Designing a nanobody against a cyanobacterial plasmid stabilization system protein

The site on this plasmid stabilization system protein from Cyanophyceae posed a problem of mixed chemistry. Aromatic and aliphatic side chains lay among charged groups on helices, strands and loops, so a binder had to cover nonpolar surface while finding partners for the polar atoms it shielded from water. All structures and binding outcomes here were computed, and none was tested experimentally.

Target sequence: MTVQFREKALMAYETMPSSQKNRVSKVIKQLDVDKSQSLKSDKLEDTDTWVVRVDPTVRLLFKKTDQGFLIIDIIDRKKEDYS

Starting nanobody: QVQLQESGGGLVQAGGSLRLSCAASGRFFELLVFGWYRQAPGKEREFVATISISDRTNYADSVKGRFTISRDNAKNTVYLQMNSLKPEDTAVYYCAATIPRERGVSGRSPSDYRYWGQGTQVTVSS

This is the structural model for those sequences.
């Protein structure tokens, strides 16, 4: 299994404080070794998108692919500054 | 905006060991796939080793069992431990890095990597 990144997810990652980057990176590493079952992830209703909680406010969104996982976005629920 | 700087090359006798380092600067270190490549005079750059963001490794057949790629995220550094060196290992060694985009990359082709160091010379004498 390999992890791939959509540009939106990379842009979101780059703007995070270092402590959030570290927590996000740990979750991404777990997905890269195909340990998604050890993560508390939920499938969004009526979609093929999965969500994992990185910390109380940060969510990582991904899709399962034939080659692994595609990280499509990383959102901070406390404040949305992506626009 | 990743910058890579290799070090640790030099002259060593056959059967000896060297450890190469690749210091990486930039914001993406923990999301990078790294590779080591080498180029002997008059030859094309060839794959040596790759390491994924989760530390899964892959090696060229010619170096399996002798070389080990590793990374230290705290030091933003990638290593190539080279044991049982042979004269045919003589080359300039390059560190390479990329972020896996939506299209998958094997890590075994030079075209898979966006960022390259300037290289460090390894010379193995008989």
């Amino acid at each position: 299994m390999t992890v791939q990144f959509r540009e939106k997810a990379l842009m979101a990652y780059e703007t995070m404080p270092s402590s959030q980057k570290n927590r996000v990176s740990k979750v991404i590493k777990q997905l890269d070794v195909d340990k998604s079952q050890s993560l508390k992830s939920d499938k969004l209703e009526d979609t093929d998108t999965w969500v994992v909680r990185v910390d109380p406010t940060v969510r990582l969104l991904f899709k399962k692919t034939d080659q692994g996982f595609l990280i499509i976005d990383i959102i901070d629920r406390k404040k949305e500054d992506y626009s | 905006q990743v910058q890579l700087q290799e070090s640790g090359g030099g002259l060593v006798q056959a059967g000896g060991s060297l450890r190469l380092s690749c210091a990486a600067s930039g914001r993406f270190f923990e999301l990078l796939v790294f590779g080591w490549y080498r180029q002997a005079p008059g030859k094309e750059r060839e794959f040596v080793a790759t390491i994924s963001i989760s530390d899964r490794t892959n090696y060229a057949d010619s170096v399996k069992g002798r070389f080990t790629i590793s990374r230290d995220n705290a030091k933003n550094t990638v290593y190539l431990q080279m044991n049982s060196l042979k004269p045919e290992d003589t080359a300039v060694y390059y560190c390479a890095a990329t972020i896996p985009r939506e299209r998958g990359v094997s890590g075994r082709s030079p075209s898979d990597y966006r960022y390259w160091g300037q290289g460090t010379q390894v010379t193995v004498s008989s």

Numbering runs sequentially along each chain rather than following an antibody scheme. Of the nanobody's three binding loops, CDR1 lay against target Phe5, Tyr13 and Glu14, CDR2 gathered around target Asp32, and CDR3 ran beside target Phe5, Arg6 and Glu7. Every mutation was made in the nanobody, and each mutant was compared with its parent, the best design up to that point.

1. I99G removed a CDR3 side chain that rested on target Phe5 and Leu10. Relative to the parent, the predicted interaction was much weaker. No reliable binding pose emerged, probably because glycine left this nonpolar patch uncovered and loosened the loop.

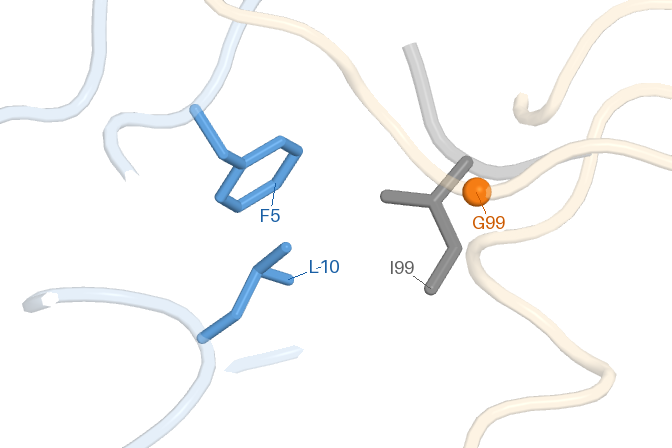
I99G beside target Phe5 and Leu10, with the old side chain in gray, the new residue in orange and target residues in blue. Each close-up shows one of several predicted models, with close polar atoms joined by dashes; some don't hold up in repeat predictions, and the text doesn't count them.

2. F28I+S54F replaced Phe28, which lay against target Tyr13 and Glu14, and Ser54, which hydrogen-bonded to target Asp32 through both backbone and side chain. Predicted binding was far worse than the parent's, and the mutant could not be placed with confidence. Loss of the serine hydroxyl was a plausible cause, but neither mutation was isolated.

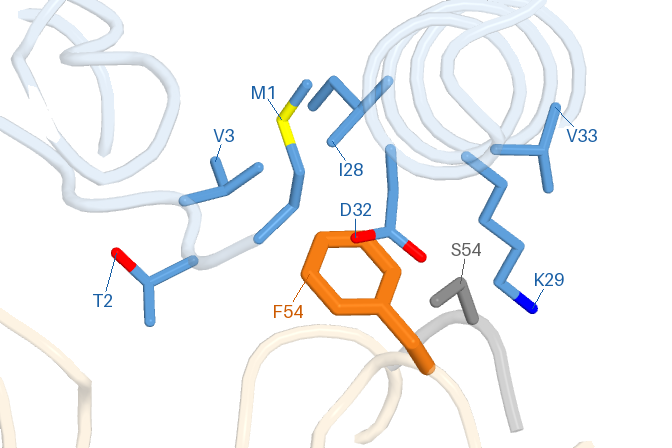
S54F near target Lys29, Asp32 and Val33.

3. I99F+P100N changed Ile99, which covered target Phe5 and Leu10, and Pro100, which touched Phe5 and shared a backbone hydrogen bond with it. The mutant ranked below the parent for predicted binding. Its pose was uncertain; either crowding by the new ring or loss of proline's rigidity may have disturbed the loop.

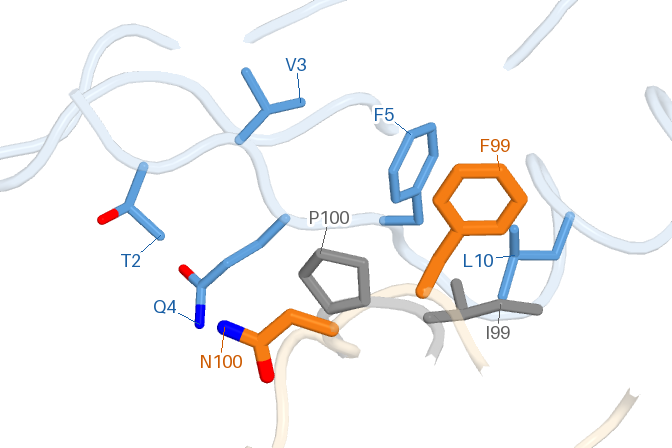
I99F+P100N beside target Gln4, Phe5 and Leu10.

4. S54R+G104S altered the serine bonded to target Asp32 and a CDR3 glycine that grazed target Gln4. The mutant was expected to bind less tightly than the parent, and gave no dependable pose. Arginine can pair with aspartate but may have been too long here, although the two mutations' effects were not separated.

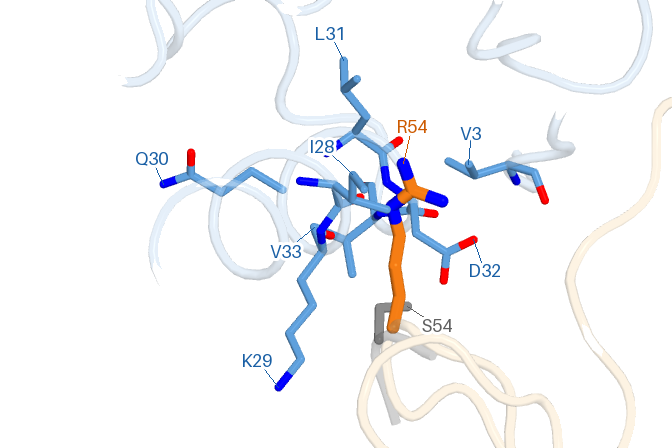
S54R, overlaid on the parent's pose, near target Lys29 and Asp32.

5. S54N exchanged the hydroxyl bonded to target Asp32 for an amide. Predicted affinity fell far below the parent's, leaving no well-defined complex. Since asparagine also donates hydrogen bonds, the result suggested that size and donor placement mattered as well as polarity.

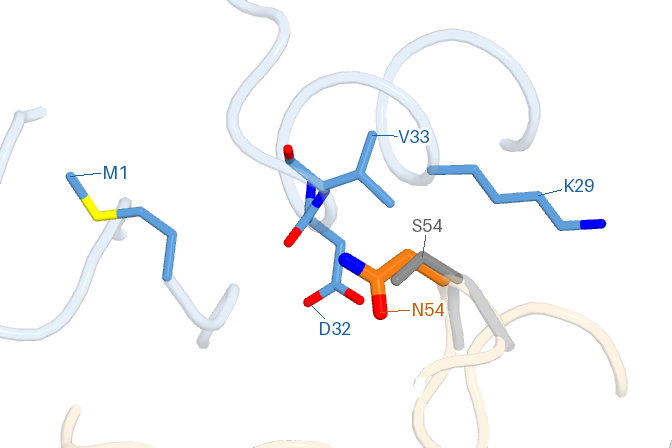
S54N, overlaid on the parent's pose, near target Lys29, Asp32 and Val33.

6. R103Y replaced a CDR3 arginine that only brushed target Gln4. The mutation weakened the modelled interaction relative to the parent. No trustworthy pose was obtained, and the marginal original contact did not explain the loss.

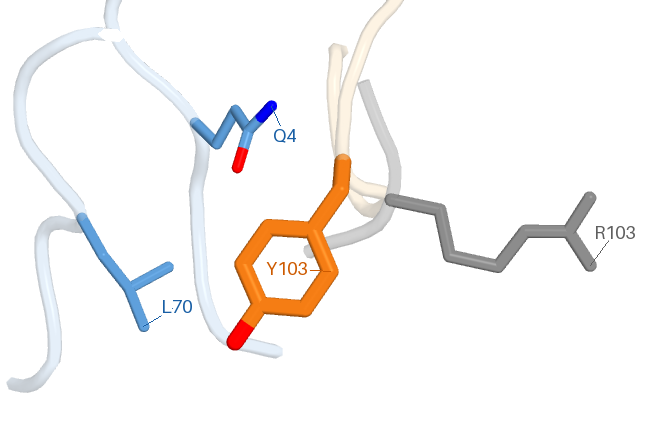
R103Y, overlaid on the parent's pose, near target Gln4 and Leu70.

7. V105G removed a CDR3 side chain that had no consistent contact with the target. Predicted binding was better than the parent's, and this mutant became the new parent. Gly105 made only a glancing contact with target Met1, so the benefit probably came from reduced bulk or greater backbone freedom.

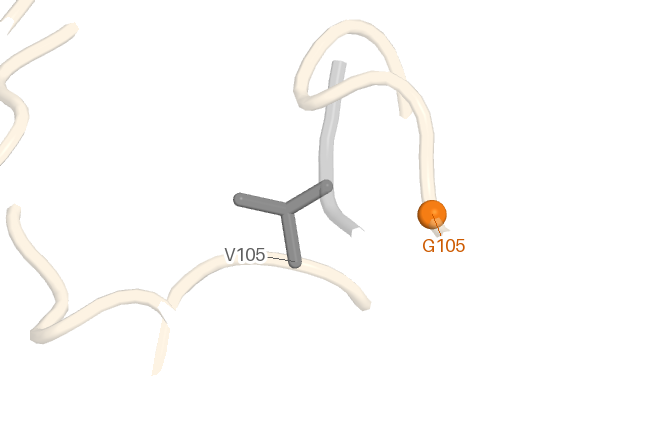
V105G, with no target residue close enough to be drawn.

8. S54T added a methyl group to the serine that bonded to target Asp32 and, in this parent, also touched target Val33. The mutant ranked far below the parent for predicted binding and lacked a reliable pose. Threonine retains a hydroxyl, so its branch presumably crowded the site or turned that hydroxyl away from the carboxylate.

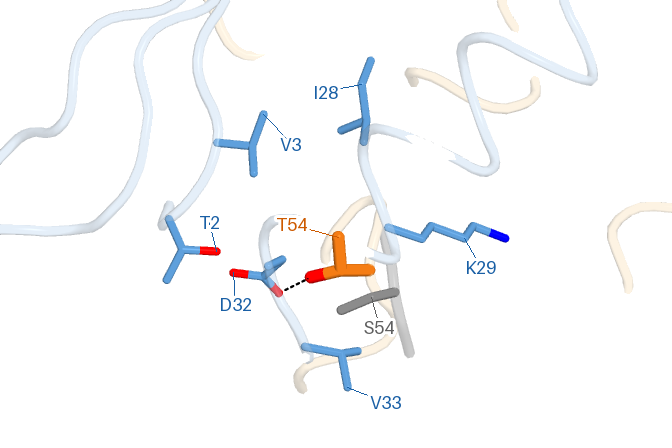
S54T near target Lys29, Asp32 and Val33.

9. S54N+E102V changed the same serine along with Glu102, which formed a salt bridge to target Arg6, touched target Leu70 and made a backbone hydrogen bond with target Phe5. The mutant was expected to bind much less tightly than the parent. Its contacts could not be assigned, and since S54N had been damaging alone, valine's share was unknown.

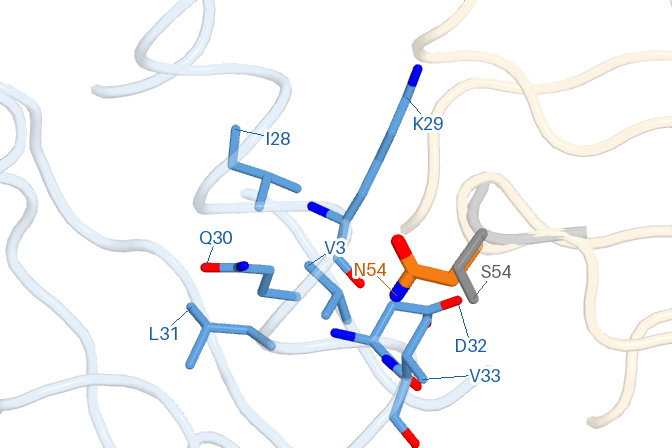
S54N, overlaid on the parent's pose, near target Ile28, Lys29 and Asp32.

10. I53S put a small polar residue in place of a CDR2 isoleucine that leaned on target Phe5. Computed affinity was far lower than the parent's. No convincing pose remained, consistent with a need for nonpolar bulk against the target's ring.

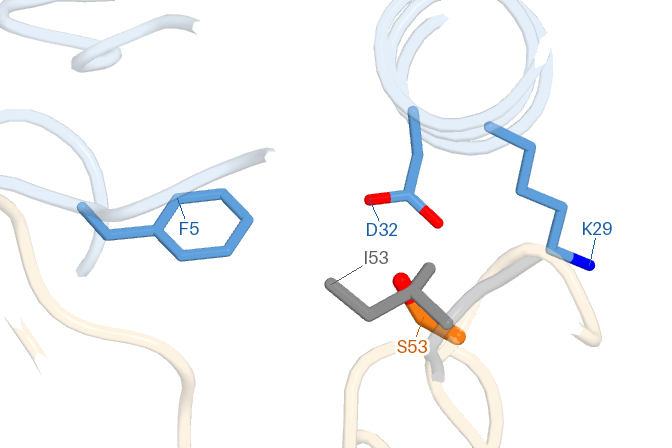
I53S, overlaid on the parent's pose, near target Phe5, Lys29 and Asp32.

11. S54K+T98L replaced the serine at target Asp32 and a CDR3 threonine that skimmed target Met1. Together they made the predicted interaction much weaker than the parent's, with no settled pose. A positive charge again seemed a poor substitute for serine's compact hydrogen bonding, though T98L could have contributed.

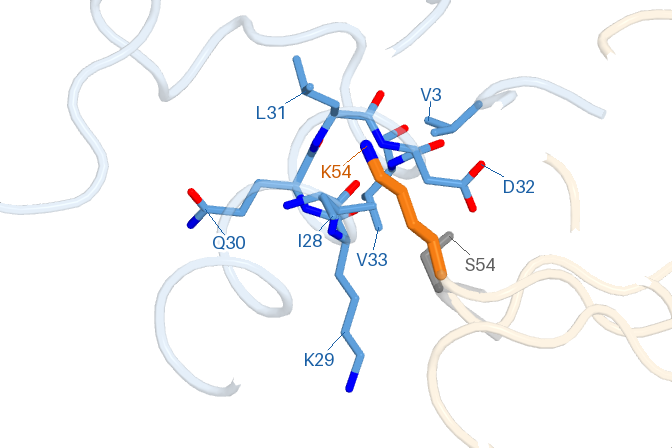
S54K, overlaid on the parent's pose, near target Lys29, Asp32 and Val33.

12. R27Y removed a CDR1 arginine that lay near the like charge of target Lys21. Modelled binding was worse than the parent's. Tyr27 scarcely reached target Glu14, and although binder Arg56 gained a hydrogen bond to the backbone of target Met1, binder Ser54 lost its backbone bond to target Asp32. That loss may have outweighed any relief of repulsion.

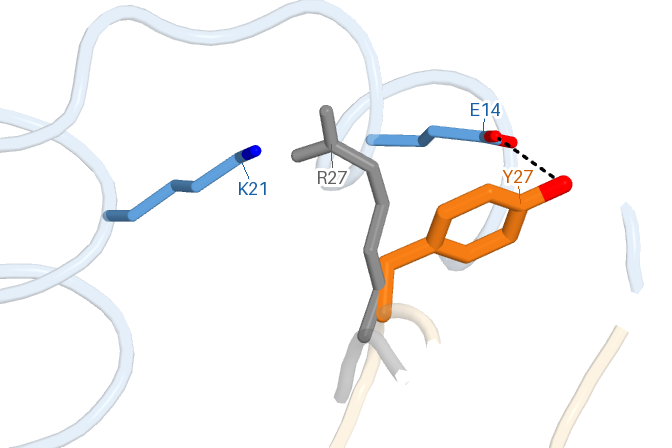
R27Y near target Glu14 and Lys21.

13. L31F enlarged a CDR1 leucine that sat against target Phe5 and Tyr13. The mutant ranked above the parent for predicted binding, and L31F was carried forward with V105G. Phe31 kept both contacts and also reached target Ser25 and Ile28, while binder Glu30 now rested against target Tyr13 and hydrogen-bonded to it. The larger ring probably filled this partly aromatic surface more completely.

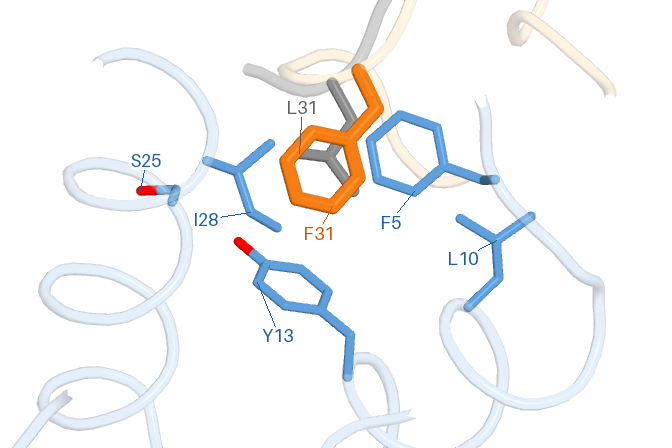
L31F among target Phe5, Tyr13, Ser25 and Ile28.

14. F31T+S54Y replaced the ring spanning target Phe5, Tyr13, Ser25 and Ile28, together with the serine bonded to target Asp32. The mutant was expected to bind far less tightly than the parent, and its placement was unreliable. Lost packing in CDR1, crowding in CDR2 or both could have been responsible.

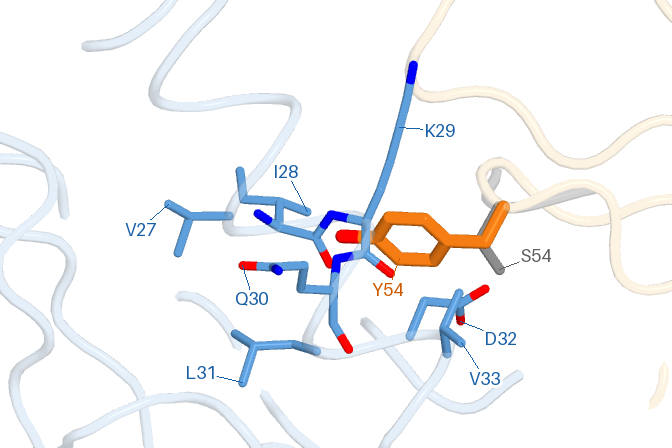
S54Y, overlaid on the parent's pose, near target Lys29, Asp32 and Val33.

15. F28L+G104S changed Phe28, which lay on target Leu10, Tyr13 and Glu14, and Gly104, which grazed target Gln4 and Gln67. Predicted affinity rose far above the parent's, and both mutations were kept. Leu28 preserved the ring's contacts, while Ser104 settled against Gln4 and made a backbone hydrogen bond to Gln67; binder Arg101 lost its backbone bond to Gln4. A better leucine fit or the new CDR3 contacts might explain the gain, but neither mutation was tested alone. The result also made S54R the likelier cause of the loss in mutant 4.

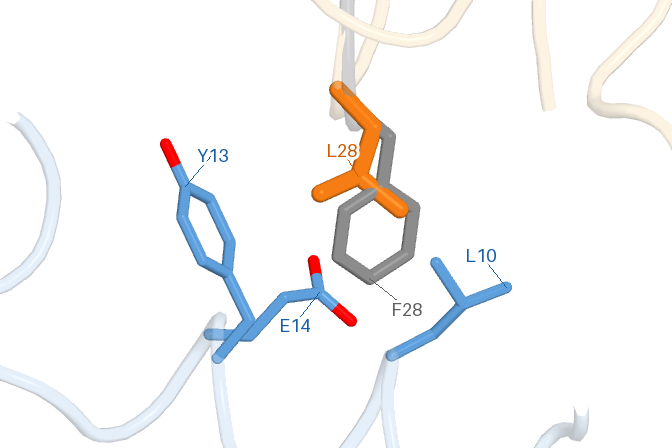
F28L beside target Leu10, Tyr13 and Glu14.

16. G105L added a side chain to the glycine that now shared a backbone hydrogen bond with target Met1. Relative to the parent, the computed interaction was much weaker. Leu105 merely brushed target Gln4 and Gln67. Binder Glu102 gained a backbone bond with target Phe5, but binder Arg56, Thr98 and Ile99 lost contacts with target Thr2, Met1 and Phe5, respectively. As with the original valine, bulk here seemed to hinder a close approach to the target's amino terminus.

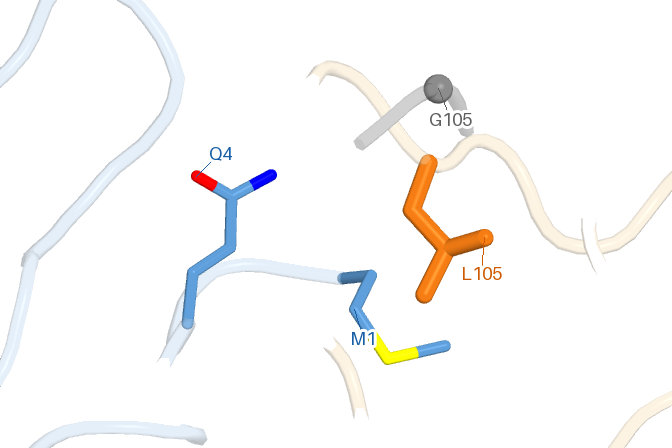
G105L near target Met1 and Gln4.

17. S54N+E102Y replaced Ser54, which touched target Lys29 and bonded to target Asp32, and Glu102, which engaged target Arg6 and Leu70. Predicted binding was far worse than the parent's, with no credible pose. S54N could again account for the loss, obscuring the effect of tyrosine.

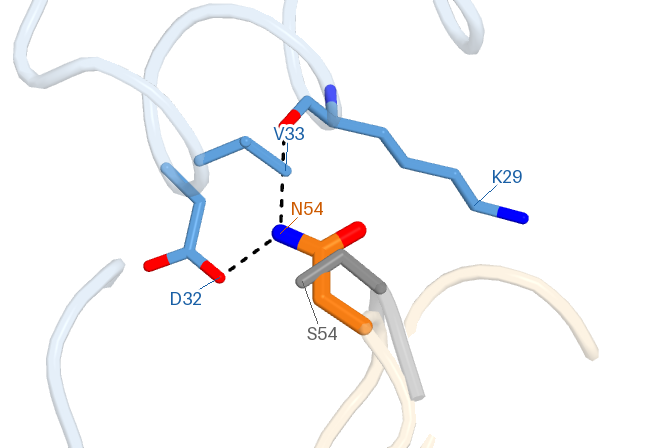
S54N beside target Lys29, Asp32 and Val33.

18. R103T shortened the side chain that lightly touched target Gln4. The mutant ranked about level with the parent for predicted binding and was not adopted. Thr103 made no persistent target contact. Arginine thus appeared dispensable, and the earlier loss with tyrosine probably reflected that residue's shape more than the missing charge.

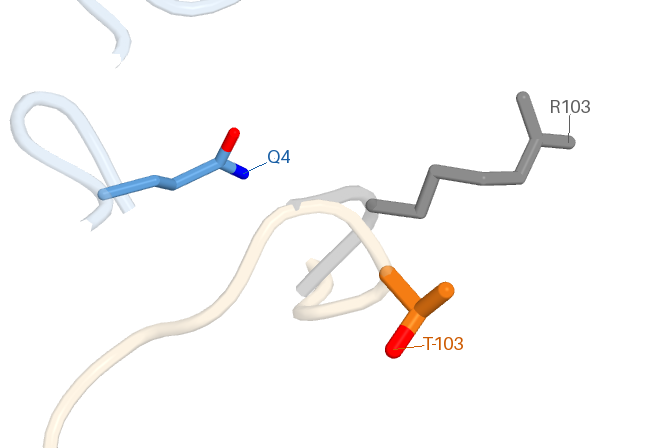
R103T near target Gln4.

19. E102M neutralized the residue that paired with target Arg6 and rested on target Leu70. The mutant was expected to bind less tightly than the parent. Met102 only skimmed target Gln4, Phe5 and Leu70, and binder Ser104 lost its backbone bond to target Gln67. The salt bridge had probably helped to position this stretch of CDR3.

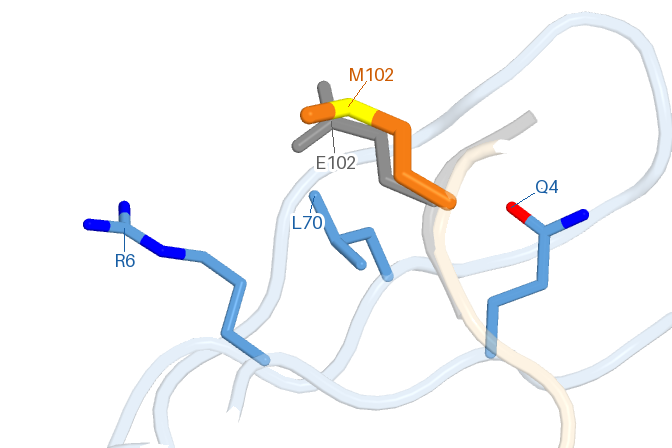
E102M near target Gln4, Arg6 and Leu70.

The best design was mutant 15, which carried F28L+L31F+G104S+V105G. Its interface was modelled with confidence, and its predicted binding was far better than that of the starting nanobody.

Final sequence: QVQLQESGGGLVQAGGSLRLSCAASGRLFEFLVFGWYRQAPGKEREFVATISISDRTNYADSVKGRFTISRDNAKNTVYLQMNSLKPEDTAVYYCAATIPRERSGSGRSPSDYRYWGQGTQVTVSS

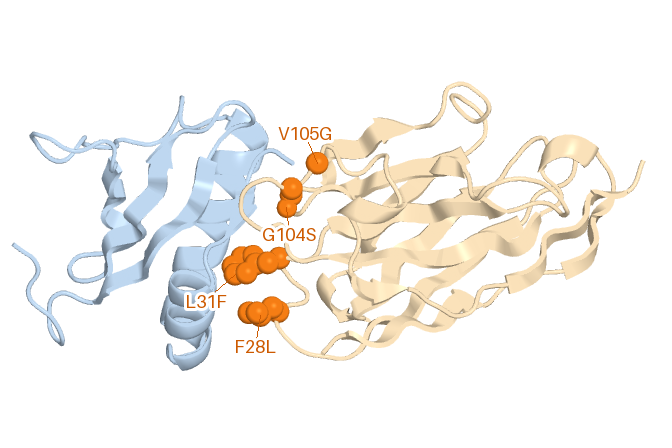
The final complex, with the target in pale blue, the nanobody in pale orange and side chains that differ from the start as orange spheres.

The predictions favored a binder that covered target Phe5, Leu10, Tyr13 and Ile28 with well-fitted nonpolar side chains. Phenylalanine outperformed leucine at binder position 31, and the isoleucines at 53 and 99 were costly to shrink. Binder Pro100 held a backbone bond with target Phe5, while binder Leu28 and Ser104 were favored as a pair.

Around this patch, the predictions favored serine at binder position 54 to meet target Asp32, glutamate at 102 to pair with target Arg6, and glycine at 105 to approach target Met1. They disfavored tyrosine at binder position 27 or 103, bulk at 105 and, most consistently, replacement of Ser54, even by residues as similar as threonine and asparagine.